The surface that this 78-residue minibinder covers on its target, an HPt domain-containing protein from Legionella, is mostly helical. It consists of a patch of leucine, isoleucine and tyrosine side chains, an adjoining stretch of small residues, and a border of charged and polar groups. The binder lays its second helix along this surface and meets one edge with its first. All structures and binding outcomes described here are computed from a model of the interface, and none has been measured.

Target sequence: MSKLGQVSSKDNIRSSDEAEKKQLGTDLPSSEEELFLLDPYPLLDIDAGLANLGDASILHELLNIMTKQELPTELSEIQAAYTELDWDKIEKLAHKMKSGALYCGTIRLKLACQYLERYRKAGYTKLLNELYFQLIRVANETKQSINNWISTNLESPN

Starting binder sequence: MSEARRRRLQRSDRIRVKFIKISKESAAAIDARIAEVKNDDGVSQDDKDDLKDHAAWFKRFVVYFNQNLAEVRAKLAQ

Structure prediction before any mutation:
Amino acid sequence: MSKLGQVSSKDNIRSSDEAEKKQLGTDLPSSEEELFLLDPYPLLDIDAGLANLGDASILHELLNIMTKQELPTELSEIQAAYTELDWDKIEKLAHKMKSGALYCGTIRLKLACQYLERYRKAGYTKLLNELYFQLIRVANETKQSINNWISTNLESPN
Amino acid sequence: MSEARRRRLQRSDRIRVKFIKISKESAAAIDARIAEVKNDDGVSQDDKDDLKDHAAWFKRFVVYFNQNLAEVRAKLAQ
Repeated sequence: MSKLGQVSSKDNIRSSDEAEKKQLGTDLPSSEEELFLLDPYPLLDIDAGLANLGDASILHELLNIMTKQELPTELSEIQAAYTELDWDKIEKLAHKMKSGALYCGTIRLKLACQYLERYRKAGYTKLLNELYFQLIRVANETKQSINNWISTNLESPN
Repeated sequence: MSEARRRRLQRSDRIRVKFIKISKESAAAIDARIAEVKNDDGVSQDDKDDLKDHAAWFKRFVVYFNQNLAEVRAKLAQ
């Protein structure tokens, strides 16, 4: 019976819902629904990666390292942390992954990492499992997108 | 080794040298920014922490590519 207050406060936000809600927190979207609306964001934005790194040969090599070494290692580490339910370690690993995703132009992965890390850092707990599984899905999709791009762009122009 | 393999290793060497240089320069620029904002209360702690992590990302890749470069050069010496 003591938990009825938590449920009722979520169910009855009506007439001023959007006007009263603030941002969930730093680097989070305006609502919990938006945490999972990642489809509009590209898995791999080559133009963004080029703007960040300034050199196509560097971006190509970095993407090759990401898909062959960094992402598999990071996935293994974060999955091991999840087996232990070690949310402090999951948060730190998501934060580390976010930096590489930003510079490589892997925008959807960057957001998946950011939302999990910042959601945990803000003290929320309700959606941690869902955000974790989203990160795993997006990381695997990102790996696949990078592999596809590399296979069609085998050599840099110089 | 074949000439084709030697050419691939030489290209790998050049790419790694370039990335090490860019990574060192990027880390140094970010370290300078960190020093600039260290006591600036107008910059959030989250933004300060992000700068530290961006610098660390580049510094980790300096170490990583120096190790890989040594491997490439060992293969070229065979």

Each step edits the incumbent, the best binder so far, and is judged against it.

## Step 1: position 19

The edit p.Phe19Ala removes a first-helix ring that rests against target Ile58 and Leu62. The variant is predicted to bind much more tightly and becomes the incumbent. Ala19 still touches Ile58, while binder Asp50, Trp57 and Phe61 gain contacts with target His95, Cys104 and Ile65, respectively, and Trp57 leaves target Ser99. The smaller residue may let the second helix settle more favorably.

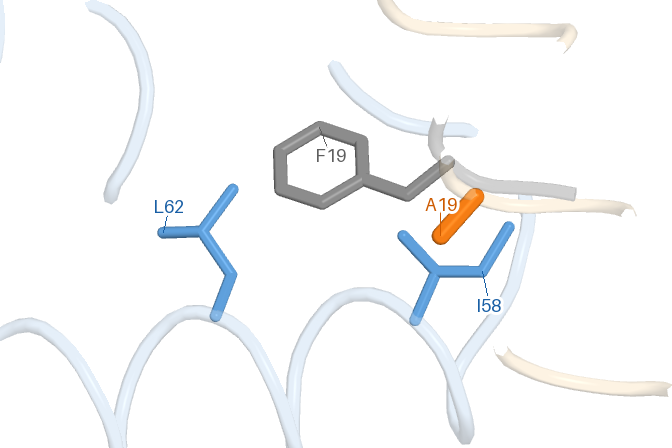
The site of p.Phe19Ala, with the old side chain in gray, the new one in orange, and target Ile58 and Leu62 in blue. In every panel, a dashed line is a polar contact in that particular model; the discussion ignores those that don't recur across predictions.

## Step 2: positions 46, 57 and 61

In p.Asp46Gln + p.Trp57Thr + p.Phe61Val, the outgoing aspartate pairs with target Arg118 and Lys121. The tryptophan covers target Leu62, Gly100, Tyr103 and Cys104, and the phenylalanine meets target Leu62, Ile65 and Met66. The predicted effect is strongly negative, and the set is dropped. The model cannot place this binder reliably. Lost aromatic packing is a plausible cause, though no single edit can be blamed.

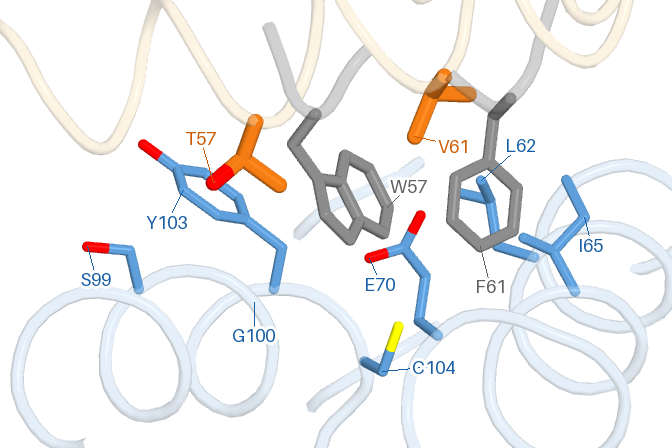
The edits p.Trp57Thr + p.Phe61Val among target residues including Leu62, Ile65, Gly100 and Tyr103.

## Step 3: position 15

The edit p.Ile15Tyr replaces a first-helix side chain lying against target Ser57. By the model, this variant is far less likely to bind, so isoleucine stays. No dependable bound arrangement emerges, perhaps because the long aromatic ring fits poorly where a compact, branched side chain sat.

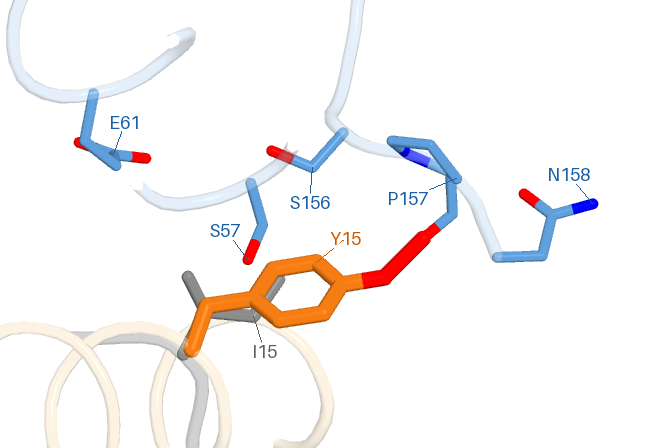
The edit p.Ile15Tyr with target Ser57, Glu61 and Pro157.

## Step 4: positions 18, 54 and 65

The set p.Lys18Phe + p.His54Gln + p.Phe65His spans both contacting helices. The lysine pairs with target Asp55 and touches Ile58, the histidine sits on target Ser99 and hydrogen-bonds to Tyr103, and the phenylalanine contacts target Glu61, Leu62 and Ile65. The combination is expected to hurt greatly and is discarded. Its placement on the target is uncertain. Losing a salt bridge or bringing a polar ring onto nonpolar residues could each contribute.

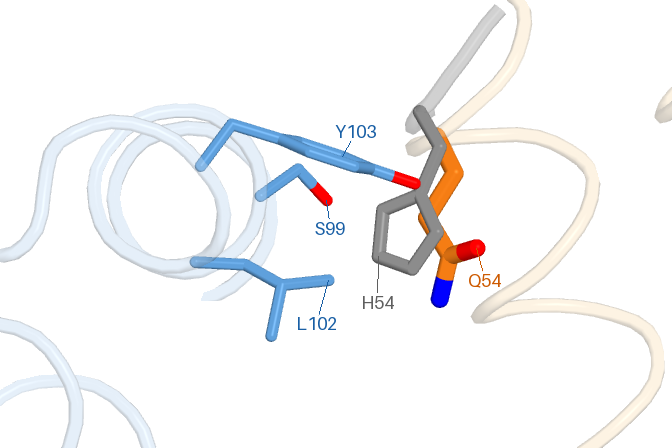
The edit p.His54Gln beside target Ser99, Leu102 and Tyr103.

## Step 5: position 53

The edit p.Asp53Gly removes a second-helix side chain that touches and hydrogen-bonds to target His95. It is predicted to boost binding greatly and is carried forward. The backbones of binder Gly53 and His54 now hydrogen-bond to target Ser99, as does the His54 side chain, and binder Asp49 gains a backbone hydrogen bond with target His95. Glycine usually costs helix stability, but here a closer approach to the target appears to outweigh that cost.

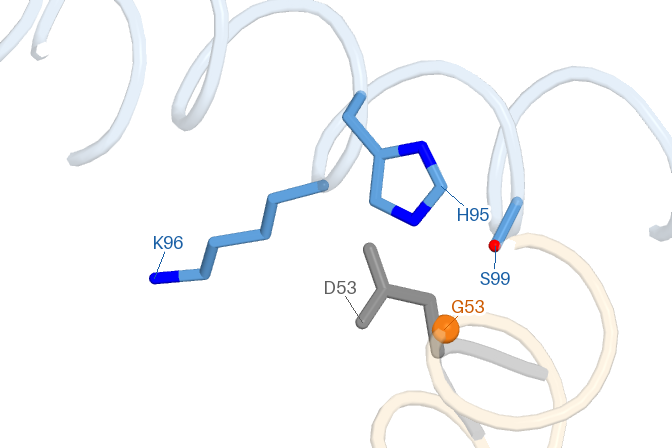
The edit p.Asp53Gly facing target His95, Lys96 and Ser99.

## Step 6: position 46

With p.Asp46Asn, a neutral amide replaces an acid that lies against target Arg118 and forms a salt bridge with Lys121. Predicted binding is about the same, and the incumbent stands. Asn46 touches both residues without the bridge, suggesting that this charge pair adds little.

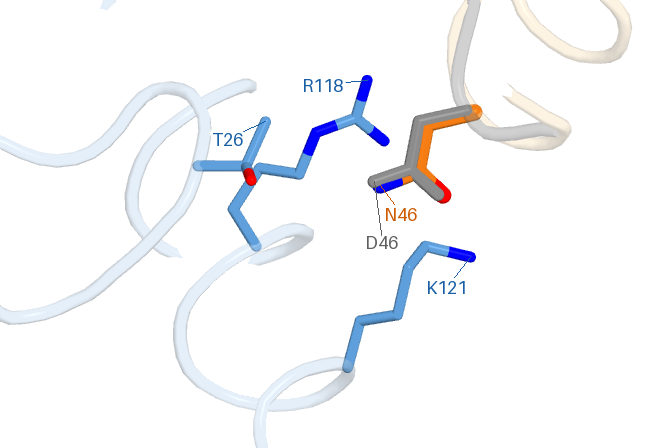
The edit p.Asp46Asn with target Thr26, Arg118 and Lys121.

## Step 7: position 15

The edit p.Ile15Ser puts a small polar residue in place of the isoleucine next to target Ser57. The variant is predicted to bind more weakly and is not kept. Ser15 only grazes target Ile58 and Glu61. Taken with the tyrosine result, this suggests a preference for a medium-sized nonpolar side chain.

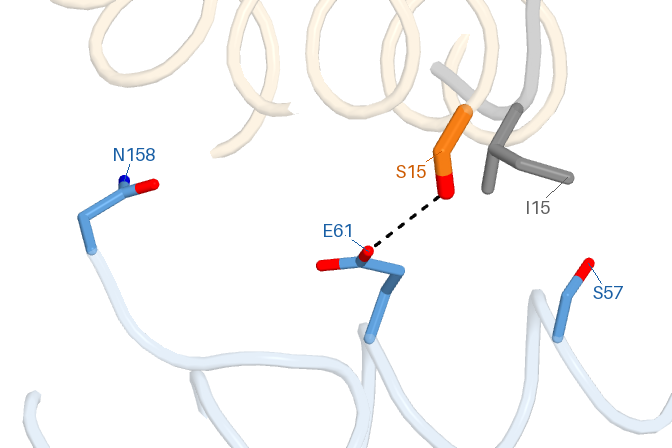
The edit p.Ile15Ser with target Ser57, Glu61 and Asn158.

## Step 8: positions 16, 60 and 64

Before p.Arg16Glu + p.Arg60Met + p.Tyr64Thr, binder Arg16 pairs with target Glu61, and binder Arg60 with target Glu70 and Glu74, close to the like charge of Lys96. The tyrosine lies across target Ile65, Gln69 and Glu70, hydrogen-bonding to the last. The set is predicted to diminish binding and is left behind. Glu16 now sits near the similarly charged target Glu61, Met60 touches only target Glu70, and Thr64 only target Ile65. Repulsion, lost salt bridges and reduced packing may all play a part.

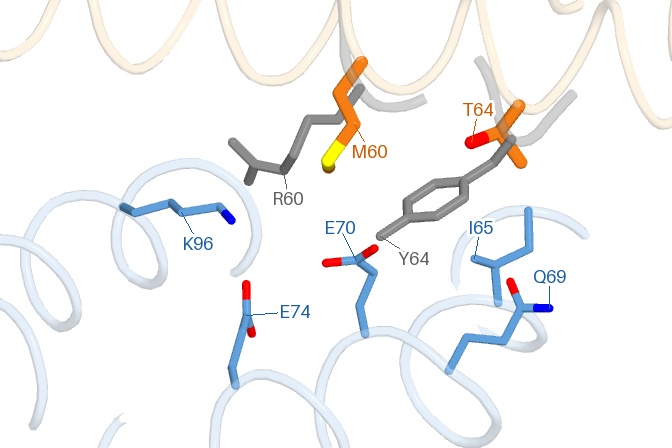
The edits p.Arg60Met + p.Tyr64Thr with target Ile65, Gln69, Glu70, Glu74 and Lys96.

## Step 9: position 49

The edit p.Asp49Glu lengthens an acid that pairs with target Lys121 and has a backbone hydrogen bond with target His95. The predicted effect is neutral, so aspartate remains. Glu49 keeps the backbone bond and loses the salt bridge, again implying that pairing with Lys121 matters little.

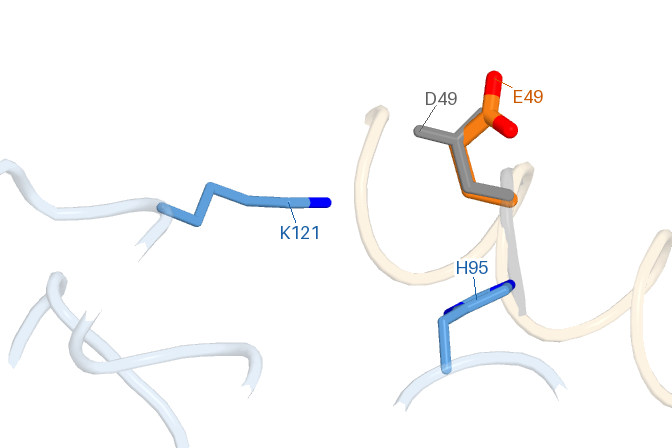
The edit p.Asp49Glu beside target His95 and Lys121.

## Step 10: position 58

In p.Phe58Leu, a smaller hydrophobic residue replaces a ring that contacts target Leu53 and Tyr103. The variant is predicted to bind far more weakly and is set aside. Leu58 reaches only Tyr103, and the backbone hydrogen bonds linking binder Asp49, Gly53 and His54 to the target disappear. The ring probably helps hold the helix in the position those bonds require.

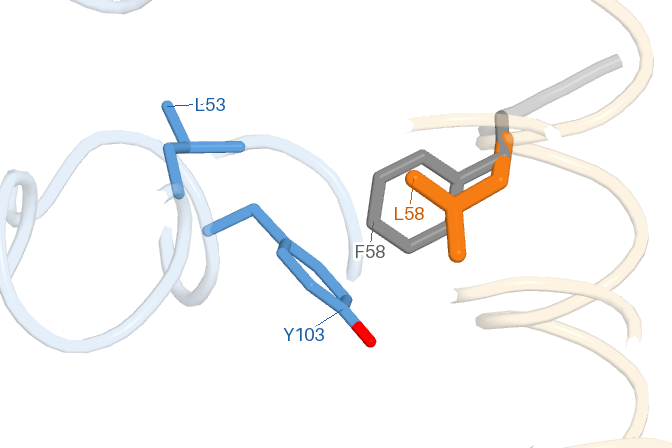
The edit p.Phe58Leu with target Leu53 and Tyr103.

## Step 11: position 46

The edit p.Asp46Phe exchanges the acid next to target Arg118 and Lys121 for an aromatic ring. Expected binding is essentially unchanged, and the edit is not adopted. Phe46 leans on both residues and on target Thr26, so added packing may simply offset the lost charge pair, or neither may matter much.

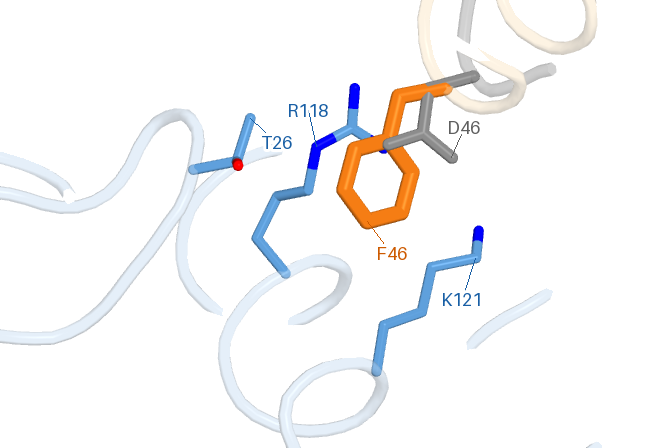
The edit p.Asp46Phe near target Thr26, Arg118 and Lys121.

## Step 12: position 57

The edit p.Trp57Arg replaces an indole spread over target Leu62, Met66, Ser99, Gly100, Tyr103 and Cys104. It is predicted to diminish binding sharply, and tryptophan is retained. The model finds no convincing complex. A flexible, charged chain is probably a poor substitute for a flat ring over the space left by the target's glycine.

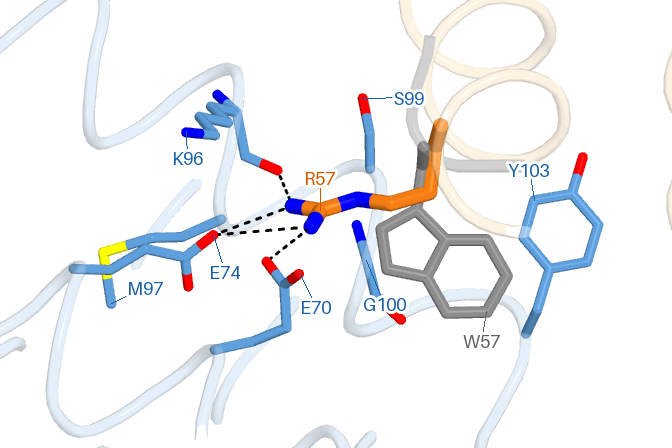
The edit p.Trp57Arg among target residues including Glu70, Lys96, Ser99, Gly100 and Tyr103.

## Step 13: position 61

With p.Phe61Gln, a polar amide replaces the ring contacting target Leu62, Ile65 and Met66. The edit is expected to help and joins the incumbent. Gln61 stays against Leu62 and hydrogen-bonds to target Glu70, which gives up its salt bridge with binder Arg60 and its hydrogen bond with binder Tyr64. Glutamine may suit this boundary between nonpolar and acidic surface because it can engage both.

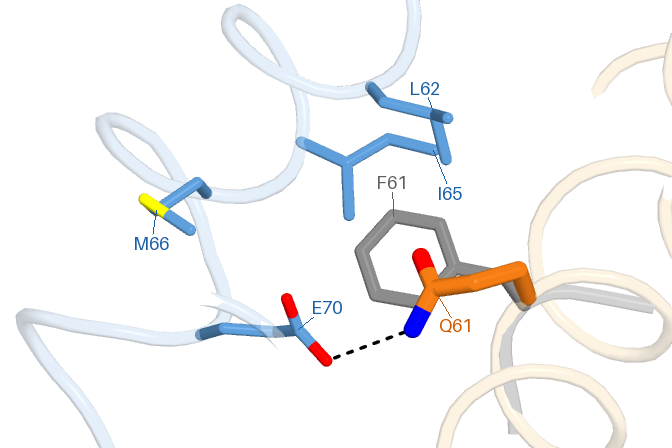
The edit p.Phe61Gln with target Leu62, Ile65, Met66 and Glu70.

## Step 14: positions 16, 22 and 65

The set p.Arg16Ile + p.Ile22Phe + p.Phe65Leu alters an arginine paired with target Glu61, an isoleucine on target Ile58, and a ring against target Glu61, Leu62 and Ile65. The predicted effect is positive, and all three edits are kept. Ile16 rests on Glu61, Phe22 extends to target Leu53 as well as Ile58, and Leu65 keeps the ring's partners. Binder Lys18 gains a hydrogen bond to target Ser57, while binder Trp57 leaves target Leu62. Better-distributed nonpolar packing may explain the gain, but the credit belongs to the set.

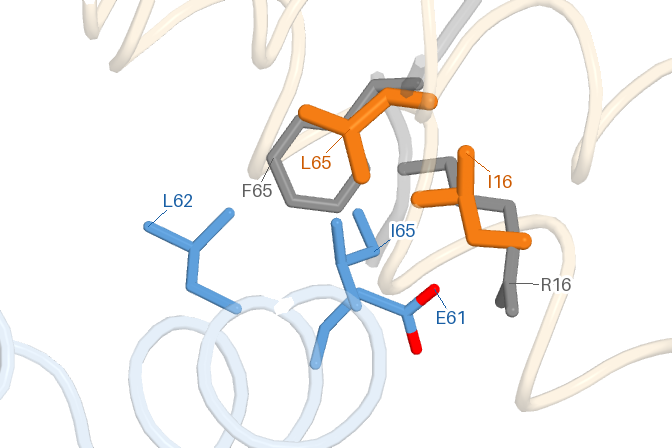
The edits p.Arg16Ile + p.Phe65Leu beside target Glu61, Leu62 and Ile65.

## Step 15: position 9

The edit p.Leu9Ile changes a first-helix residue that only brushes target Pro157. The variant is about as likely to bind, by the model, and leucine stays. Ile9 makes no lasting contact, consistent with a position at the margin of the interface.

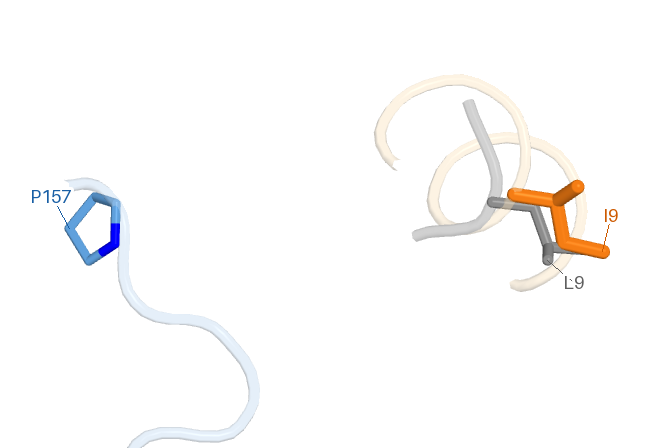
The edit p.Leu9Ile with target Pro157.

## Step 16: position 68

In p.Asn68His, a ring replaces a second-helix amide hydrogen-bonded to target Gln69. It is expected neither to help nor to hurt, and is not carried forward. His68 hydrogen-bonds to target Glu61 and Gln69 and lies against Ile65 and Gln69. These richer contacts do not explain the unchanged prediction.

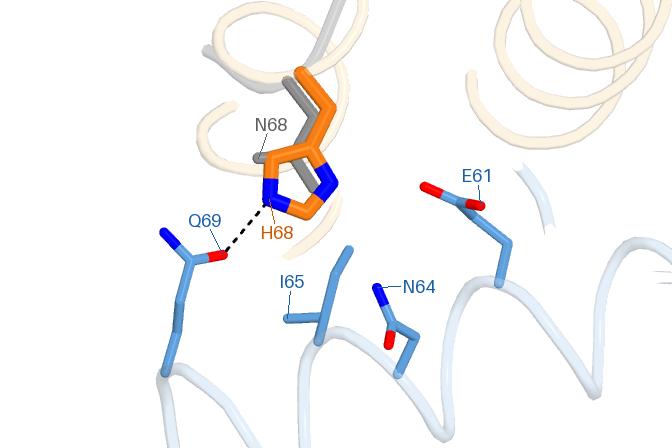
The edit p.Asn68His with target Glu61, Asn64, Ile65 and Gln69.

## Step 17: position 46

The edit p.Asp46Tyr replaces an acid that now forms salt bridges with target Arg118 and Lys121. Predicted binding stays level, leaving the incumbent in place. Tyr46 contacts both residues and target Thr26, while binder Asp49 loses its pairing with Lys121. As with asparagine and phenylalanine, the position seems tolerant.

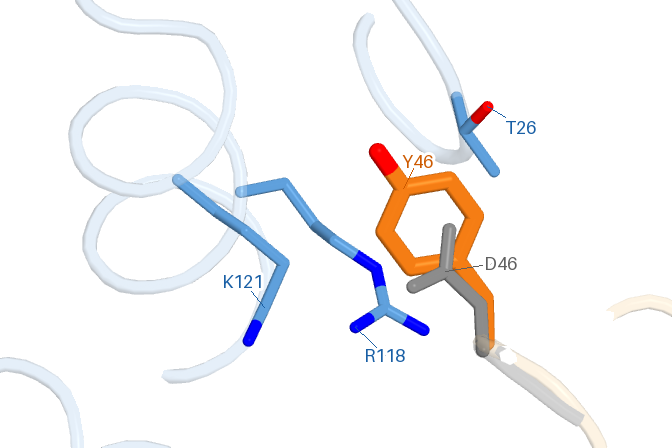
The edit p.Asp46Tyr beside target Thr26, Arg118 and Lys121.

## The final design and the target's preferences

The best design of the series carries p.Arg16Ile + p.Phe19Ala + p.Ile22Phe + p.Asp53Gly + p.Phe61Gln + p.Phe65Leu and is predicted to bind much more tightly than the start.

Final binder sequence: MSEARRRRLQRSDRIIVKAIKFSKESAAAIDARIAEVKNDDGVSQDDKDDLKGHAAWFKRQVVYLNQNLAEVRAKLAQ

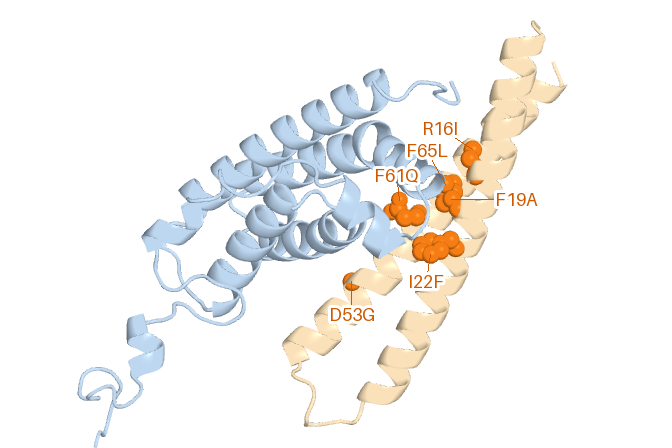
The whole final complex, with the target in pale blue, the binder in pale orange, and side chains that differ from the start as orange spheres.

The predictions favor an aromatic core on the binder's second helix, with Trp57 over target Ser99, Gly100, Tyr103 and Cys104, and binder Phe58 spanning target Leu53 and Tyr103. They also strongly favor small residues at two binder positions: alanine at 19, against target Ile58, and glycine at 53, where the backbone can hydrogen-bond to target Ser99.

Around this core, the model prefers isoleucine at binder position 15 and glutamine at 61, within reach of target Glu70. The nonpolar binder residues Ile16, Phe22 and Leu65 are favored as a group. Binder Lys18, His54, Arg60 and Tyr64 are reasonable to keep, although each is changed only alongside other edits. Binder positions 9, 46, 49 and 68 tolerate the substitutions tried, and extra contacts there bring no predicted gain.

The predictions argue against arginine at binder position 57, leucine at 58, tyrosine or serine at 15 and, less certainly, an acid facing target Glu61.